Antibody Fv mutants against a DUF4242 domain-containing protein

The target was a DUF4242 domain-containing protein from Bacteroidota.

Target sequence: MKKFIIERELPGAGKLTPSELKSIATKSCEVVDNLEAQYHWIQTFVTDNKLYCVHIAPDRETVLEHARQGGFPADKVSEVRSIMDPTTSA

Starting Fv, numbered sequentially along each chain: VH: QVQLVQSGAEVKKPGASVKVSCKASGYISFFSYVNWMRQAPGQGLEWMGWILIVAAHPTYADKFQGRVTFTLDTSISTAYMELSRLRSDDTAVYYCARTDPQVSLRVLLYWGQGTLVTVSS VL: DVVMTQSPLSLPVTLGQPASISCRSSQSLVDDDGKTYLHWYLQKPGQSPQLLIYLVSKRASGVPDRFSGSGSGTDFTLKISRVEAEDVGVYYCMQSRYLPYTFGQGTKLEIK

Computed backbone of the complex, before any changes:
């Protein structure tokens, strides 16, 4: 299982209300539930016009299949190779 | 195959409102925008704004802010544009167009046939 | 607002001959994703606009290969290698890099 960061254009995303975000999240959960492969949506960072999604999946092809089944844009998919934070300095 | 069918032509007096419908048939992603444009007689195209389908979230061009409202009825796959306080220079053909995330969310891929709105005293 | 300027505004052509339409934007249409958000539409007489070319050079489904687009940054060109009778109409360039989305004035292509 690998971690991926998916960048998705969503013009106007930064102006979405909590209720509107709930609608998008509900659709995303439905797509994840219907996938045959192991697929975990961890979180999504919402910026002015872009989403940065963190998913755990077996491979890149499964990430693209999730996007295709959900009708989500998948503009860039990057595999996470390592994670660092302030504790890494220790 | 995606088709967008708009409501019929309308004649209105100045000061009235008009509501144009845009019904989709065929498969369309929830992660799509309905865009609205207009074209005055003999003129070019003008973008009025959009509504994000999954969230029903509208964005309006500044020129139309305060006079236009975009709404959705997802149960019948229909988007609406309502323009209020009509003036004679609002006479135009009004178009809806939808995006497809598999192509680009910023590309107006599917277009309705247009709705002529005539504003005359 | 981004101003889109087309040239020529009227384009009489002979059947079977090439045609070329220029579009210039007041700002670069290149976005941070490396894509250039410039598109071309054809509005045939009595019809709604239809997408011909998107993202500068990509042909929409069903568009013949005699249509091609090119350009970079602020200067763009639509070419028709051999004009046919069904190509008559008004051609619009359109940018979707910035809100509001804006269209060129249109180029009316007619057969001589």

Every structure and binding effect described here was computed rather than measured.

Mutant 1. VH histidine 57 to phenylalanine was predicted to make the binder neither tighter nor looser than the start, which remained the running best. His57 had rested against target Lys15, Leu16 and Glu20, hydrogen-bonding to Glu20. Phe57 kept that packing and reached target Gly12 but lacked the bond, while VH Phe31 left target Leu10 and Pro73.

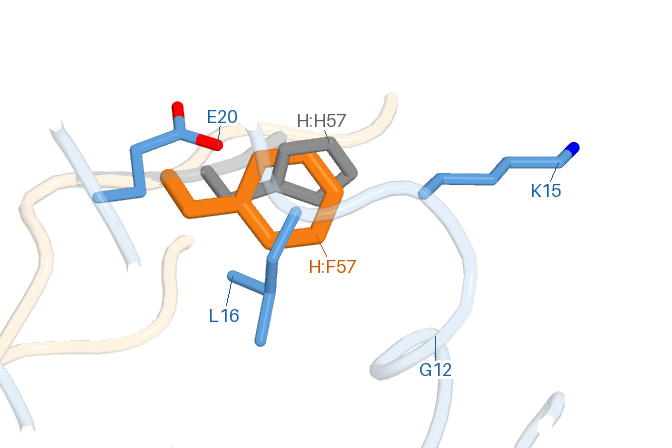
VH histidine 57 (gray) to phenylalanine (orange), with target Gly12, Lys15, Leu16 and Glu20 (blue). Throughout, dashed lines are the polar contacts of just the one model drawn; the discussion ignores those that don't recur across predictions.

Mutant 2. Incorporating VH alanine 55 to arginine sharply reduced predicted affinity. Ala55 had sat against Glu20 on a target helix, and the mutant could not be placed reliably on the target. Arginine may have been too bulky there, despite its complementary charge.

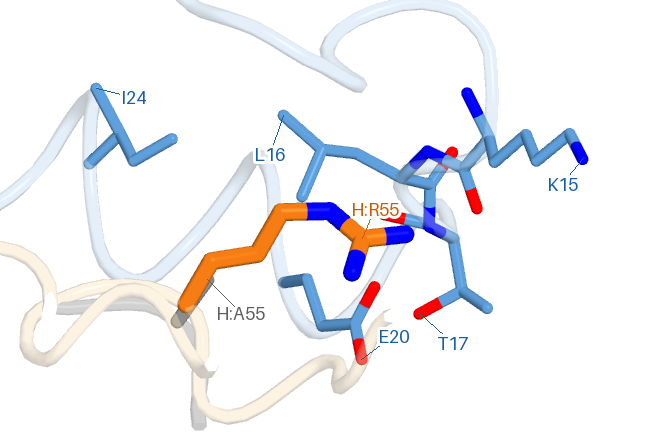
VH alanine 55 to arginine, overlaid on the earlier pose, near target Leu16, Glu20 and Ile24.

Mutant 3. With VH leucine 105 to proline, the modelled interaction was reinforced. This CDR-H3 position kept target Glu9 and Pro11 but released Leu10, and VH Gln102 gained a hydrogen bond to the backbone of target Phe72. Proline's restricted backbone may have steadied the loop. This became the running best.

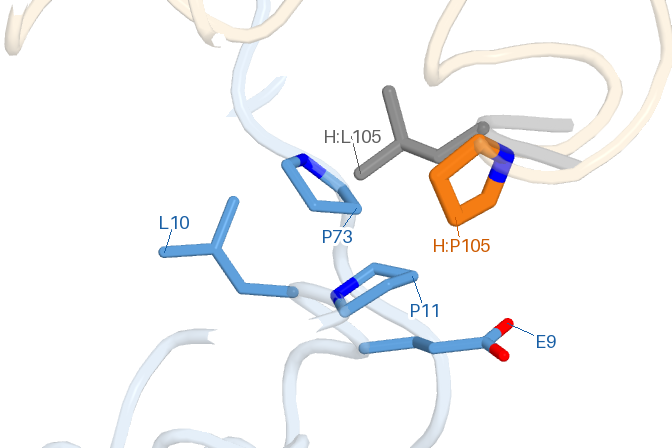
VH leucine 105 to proline, with target Glu9, Leu10, Pro11 and Pro73.

Mutant 4. Introduced together, VH phenylalanine 31 to serine and VH alanine 55 to tyrosine were a large setback for predicted binding. Phe31 had covered target Leu10, Ile24 and Phe72, and Ala55 had touched target Glu20. No dependable complex emerged, so lost hydrophobic contact and crowding both remained possible causes.

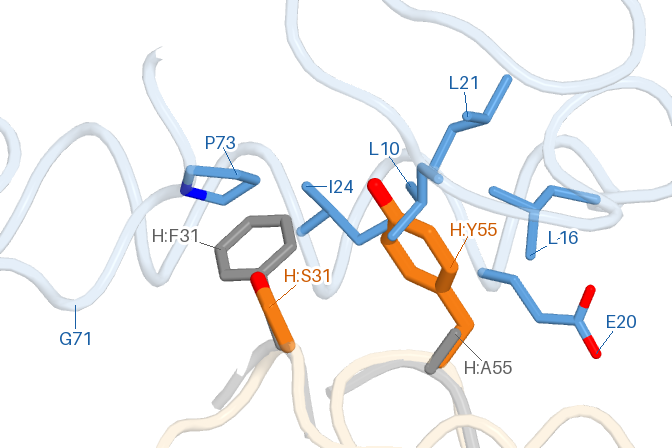
VH phenylalanine 31 to serine and alanine 55 to tyrosine, overlaid on the earlier pose, near target Leu10, Glu20 and Ile24.

Mutant 5. VH phenylalanine 30 to aspartate with VL tyrosine 37 to lysine improved computed target engagement. VH position 30 exchanged packing against target Lys27 for a salt bridge, and VL position 37 turned its hydrogen bond with target Glu9 into another. Either charge pair could have helped, and both substitutions entered the running best.

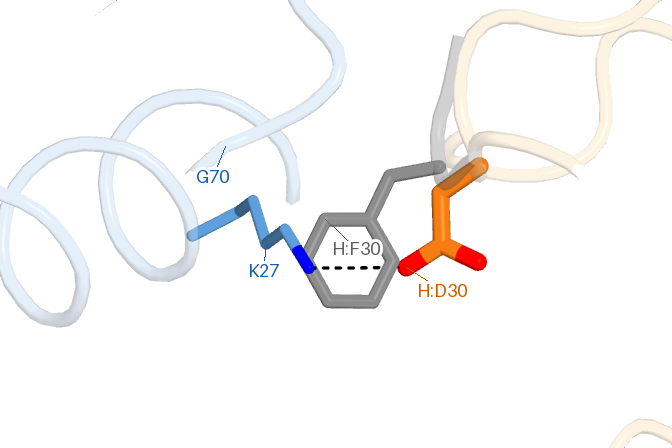
VH phenylalanine 30 to aspartate, with target Lys27 and Gly70.

Mutant 6. VH phenylalanine 31 to asparagine with VH tryptophan 50 to phenylalanine amounted to a predicted setback. Asn31 kept target Phe72 and hydrogen-bonded to the backbones of Gly70 and Gly71, but lost Ile24 and Lys27. Phe50 still met target Pro11, while VH Gln102 lost its backbone bond. The new polar contacts apparently did not make up for the losses, though neither substitution was isolated.

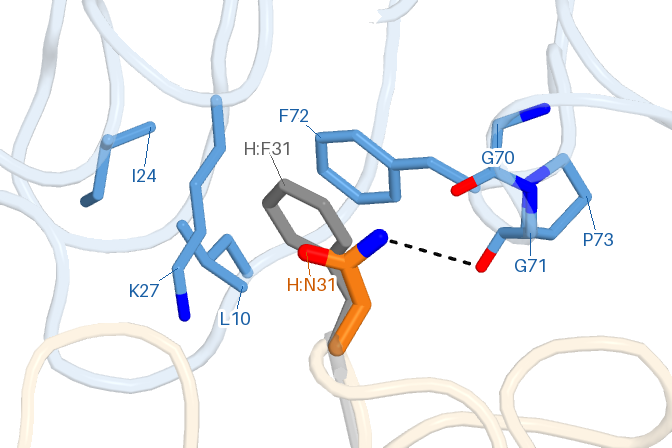
VH phenylalanine 31 to asparagine, with target Ile24, Lys27, Gly70, Gly71 and Phe72.

Mutant 7. VH proline 58 to lysine with VL lysine 37 to tyrosine left the modelled binder about as tight as the running best, which stood. Neither residue at VH 58 held a target contact, and Tyr37 returned to hydrogen-bonding target Glu9. VH Ala55 gained target Ile24, and VH Gln102 lost its backbone bond. The VL Lys37 salt bridge therefore seemed replaceable.

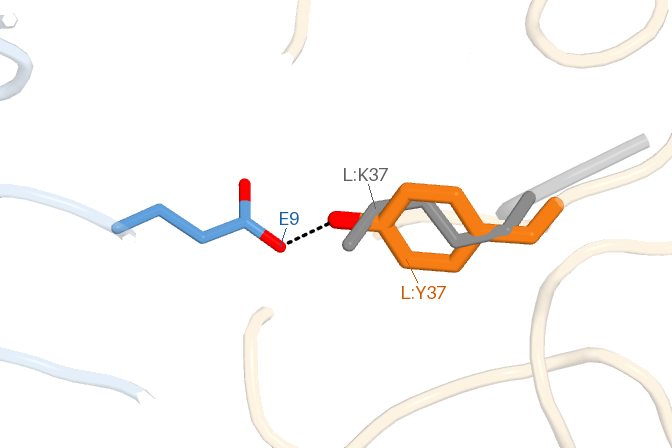
VL lysine 37 to tyrosine, with target Glu9.

Mutant 8. Incorporating VH proline 58 to lysine and VH glutamine 102 to glutamate boosted predicted affinity, and both were carried forward. Position 102 traded its bond to the target Phe72 backbone for packing against Pro73, while Lys58 made no lasting contact. VH Val54 reached target Lys27, and VH Ala55 reached target Ile24. Closer seating of CDR-H2 on the helix may have helped, but the gain belonged to the pair.

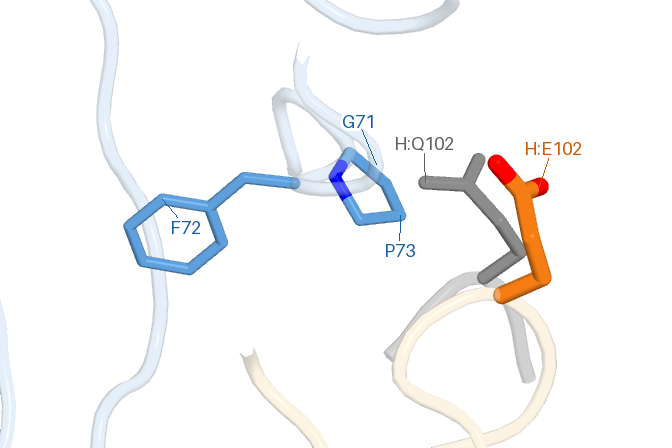
VH glutamine 102 to glutamate, with target Gly71, Phe72 and Pro73.

Mutant 9. After VH alanine 56 to asparagine, the computed interaction was undisturbed. Both side chains only grazed target Glu20, suggesting a peripheral CDR-H2 position. Alanine was retained.

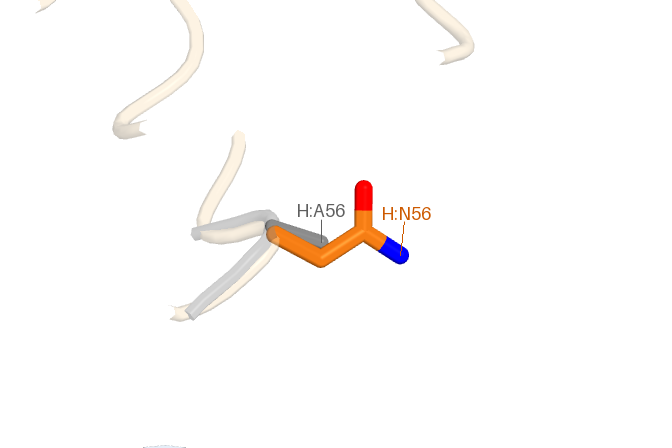
VH alanine 56 to asparagine, with no target residue near enough to draw.

Mutant 10. Introduced into the running best, VH arginine 106 to tyrosine and VL lysine 37 to leucine were neutral for predicted binding and were not kept. Both salt bridges to target Glu9 disappeared, as did its contact with VH Pro105, although Tyr106 stayed on target Pro11. New bridges from VL Lys35 to target Glu9 and from VL Asp33 to target Lys50 may have compensated.

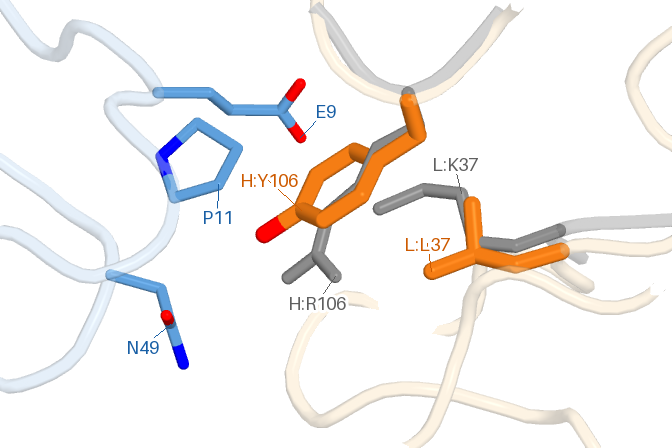
VH arginine 106 to tyrosine and VL lysine 37 to leucine, with target Glu9, Pro11 and Asn49.

Mutant 11. VH phenylalanine 31 to leucine with VH arginine 106 to tyrosine was predicted to make a far looser binder. Leu31 held target Phe72 but lost Ile24 and Lys27. Tyr106 kept target Pro11, while target Glu9 lost both salt bridges. Since mutant 10 had tolerated Tyr106, the missing aromatic ring at 31 seemed the likelier cause.

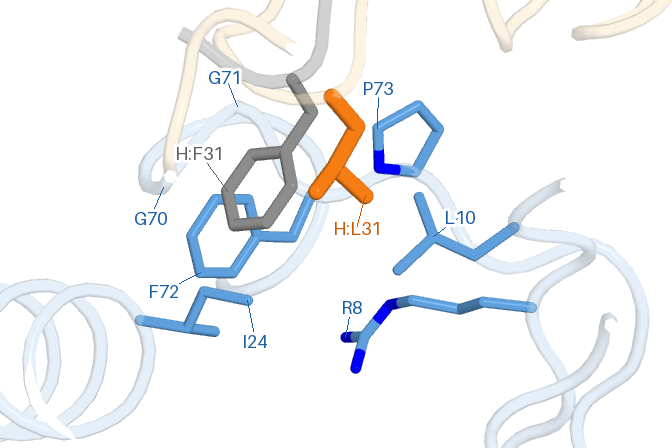
VH phenylalanine 31 to leucine, with target Leu10, Ile24 and Phe72.

Mutant 12. Incorporating VH tyrosine 27 to phenylalanine did not appreciably alter expected affinity, so tyrosine stayed. A glancing CDR-H1 contact with target Gly71 vanished, and VH Trp50 picked up target Gly12. The hydroxyl appeared to contribute little.

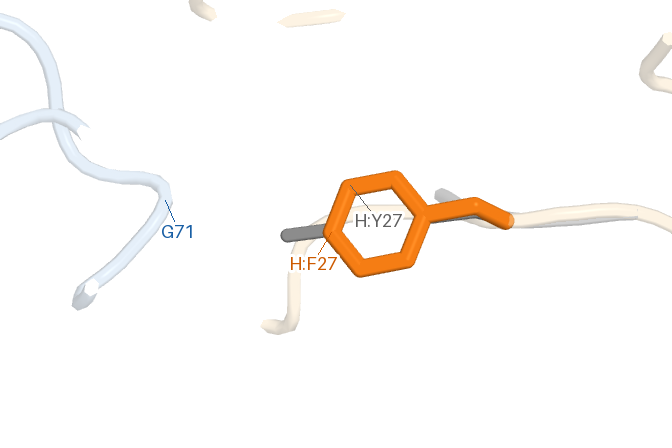
VH tyrosine 27 to phenylalanine, with target Gly71.

Mutant 13. VL aspartate 31 to asparagine left the modelled interaction about as strong and was not adopted. Asp31 in CDR-L1 had placed a negative charge near target Glu9. Neutral Asn31 merely brushed that residue, and VH Arg106 added packing against it. Any repulsion had probably been mild.

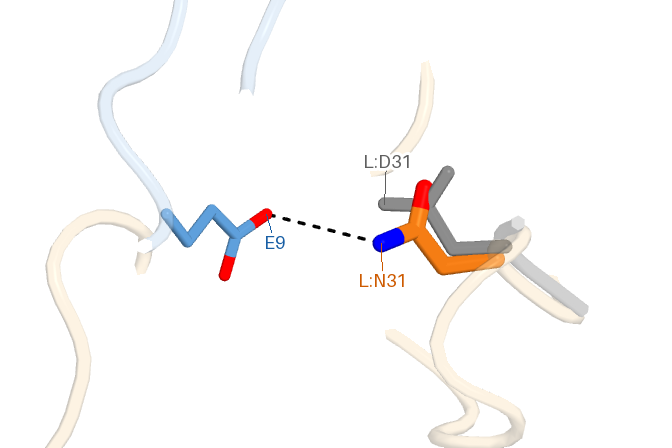
VL aspartate 31 to asparagine, with target Glu9.

Mutant 14. Introduced together, VH phenylalanine 31 to arginine and VH tyrosine 33 to threonine were a major setback for computed binding. Arg31 retained only target Phe72. Thr33 lost the tyrosine's packing against target Leu10 and Pro11 and its hydrogen bond to the Pro11 backbone. VH Arg106 gained packing against target Glu9, apparently too little to offset these CDR-H1 losses.

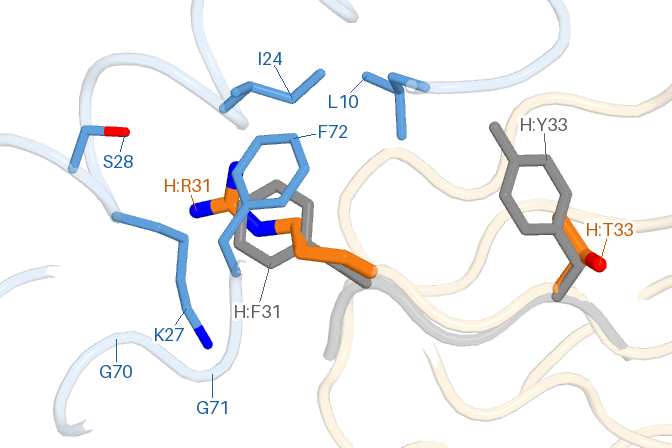
VH phenylalanine 31 to arginine and tyrosine 33 to threonine, with target Leu10, Ile24, Lys27 and Phe72.

Mutant 15. With VH arginine 106 to tyrosine alone, predicted target engagement was comparable to the running best, which kept arginine. Contact with target Pro11 survived, while target Glu9 lost its bridges to VH Arg106 and VL Lys37 and its unfavorable closeness to VL Asp31. This tolerance further implicated VH Leu31 in mutant 11.

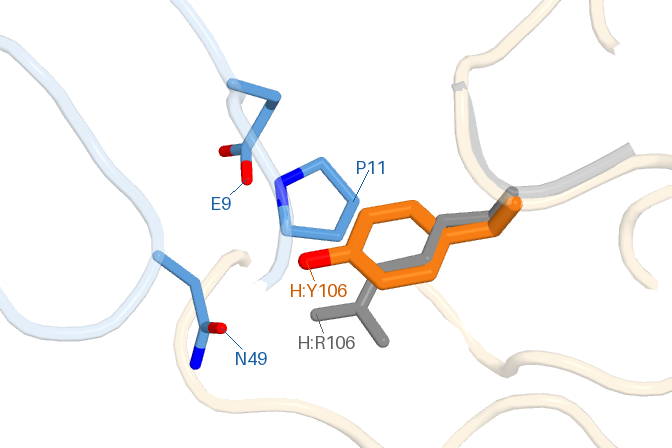
VH arginine 106 to tyrosine, with target Glu9, Pro11 and Asn49.

Mutant 16. VL aspartate 31 to glutamate came out as a neutral change in the prediction. The longer side chain hydrogen-bonded to target Asn49 but still put a negative charge beside target Glu9. The extra bond brought no evident benefit, and aspartate remained.

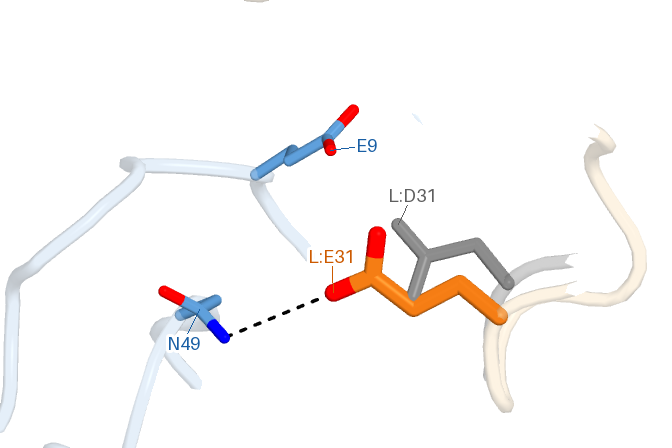
VL aspartate 31 to glutamate, with target Glu9 and Asn49.

Mutant 17. VL lysine 37 to histidine was expected to bind neither more tightly nor more loosely, and was set aside. The salt bridge to target Glu9 dwindled to a faint contact. In possible compensation, VH Arg106 packed against that glutamate, and VL Asp33 left its vicinity and bridged to target Lys50, though now near acidic target Glu7.

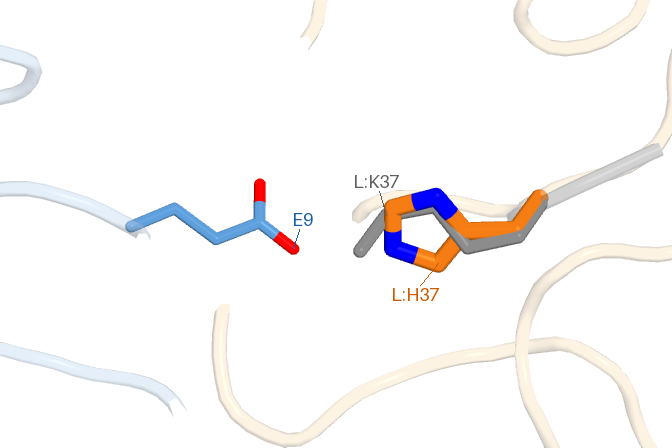
VL lysine 37 to histidine, with target Glu9.

Mutant 18. Incorporating VH tyrosine 33 to threonine and VH arginine 106 to tyrosine reduced predicted affinity. Thr33 again lost hold of target Leu10 and Pro11. Tyr106 lay against target Glu9 and Pro11 and hydrogen-bonded to Glu9, which lost both salt bridges. Because Tyr106 alone had been neutral, the decline pointed to the loss of Tyr33's ring and backbone hydrogen bond.

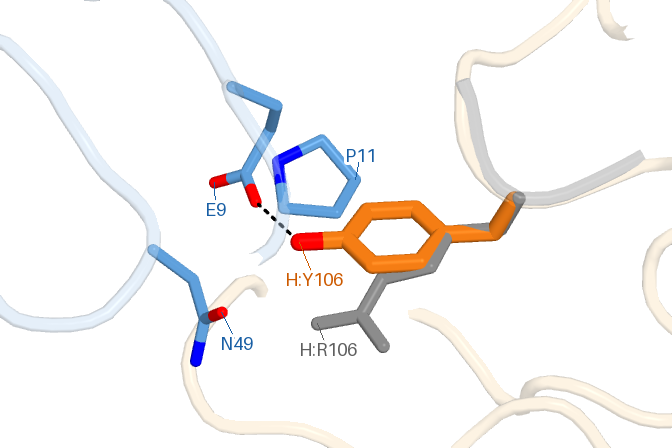
VH arginine 106 to tyrosine, beside target Glu9, Pro11 and Asn49.

The overall best was mutant 8, predicted to bind far better than the start. It carried VH Asp30, Lys58, Glu102 and Pro105 with VL Lys37, and its interface was modelled with confidence.

Final sequence: VH: QVQLVQSGAEVKKPGASVKVSCKASGYISDFSYVNWMRQAPGQGLEWMGWILIVAAHKTYADKFQGRVTFTLDTSISTAYMELSRLRSDDTAVYYCARTDPEVSPRVLLYWGQGTLVTVSS VL: DVVMTQSPLSLPVTLGQPASISCRSSQSLVDDDGKTKLHWYLQKPGQSPQLLIYLVSKRASGVPDRFSGSGSGTDFTLKISRVEAEDVGVYYCMQSRYLPYTFGQGTKLEIK

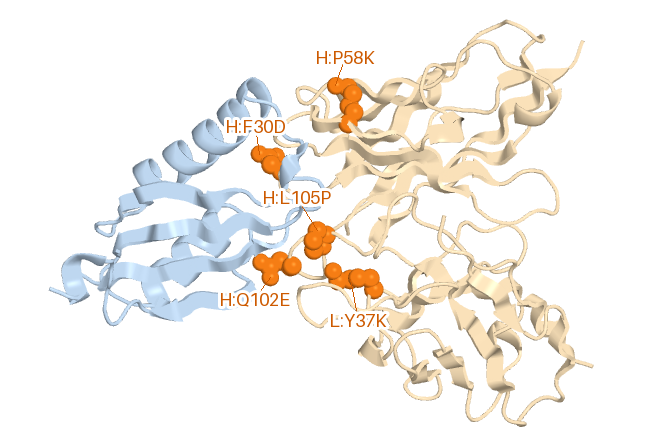
The final complex, with the target pale blue, the binder pale orange and side chains differing from the start as orange spheres.

The predictions favored two aromatic anchors in CDR-H1: VH Phe31 against target Ile24, Lys27 and Phe72, and VH Tyr33 on target Leu10 and Pro11, with a hydrogen bond to the backbone. They also favored a small alanine at VH 55 against the helix and proline at VH 105 beside target Glu9 and Pro11. Acidic VH Asp30 facing target Lys27 and VH Glu102 on target Pro73 were favored too, though only as paired with VL Lys37 and VH Lys58, respectively.

The charges around target Glu9 were more negotiable, since VH 106, VL 31 and VL 37 all accepted substitutions with little predicted effect, as did VH 27, 56 and 57 elsewhere. The changes to avoid, on these predictions, were a bulky residue at VH 55 and loss of the aromatic ring at VH 31 or 33, where even hydrophobic leucine at 31 appeared a poor substitute.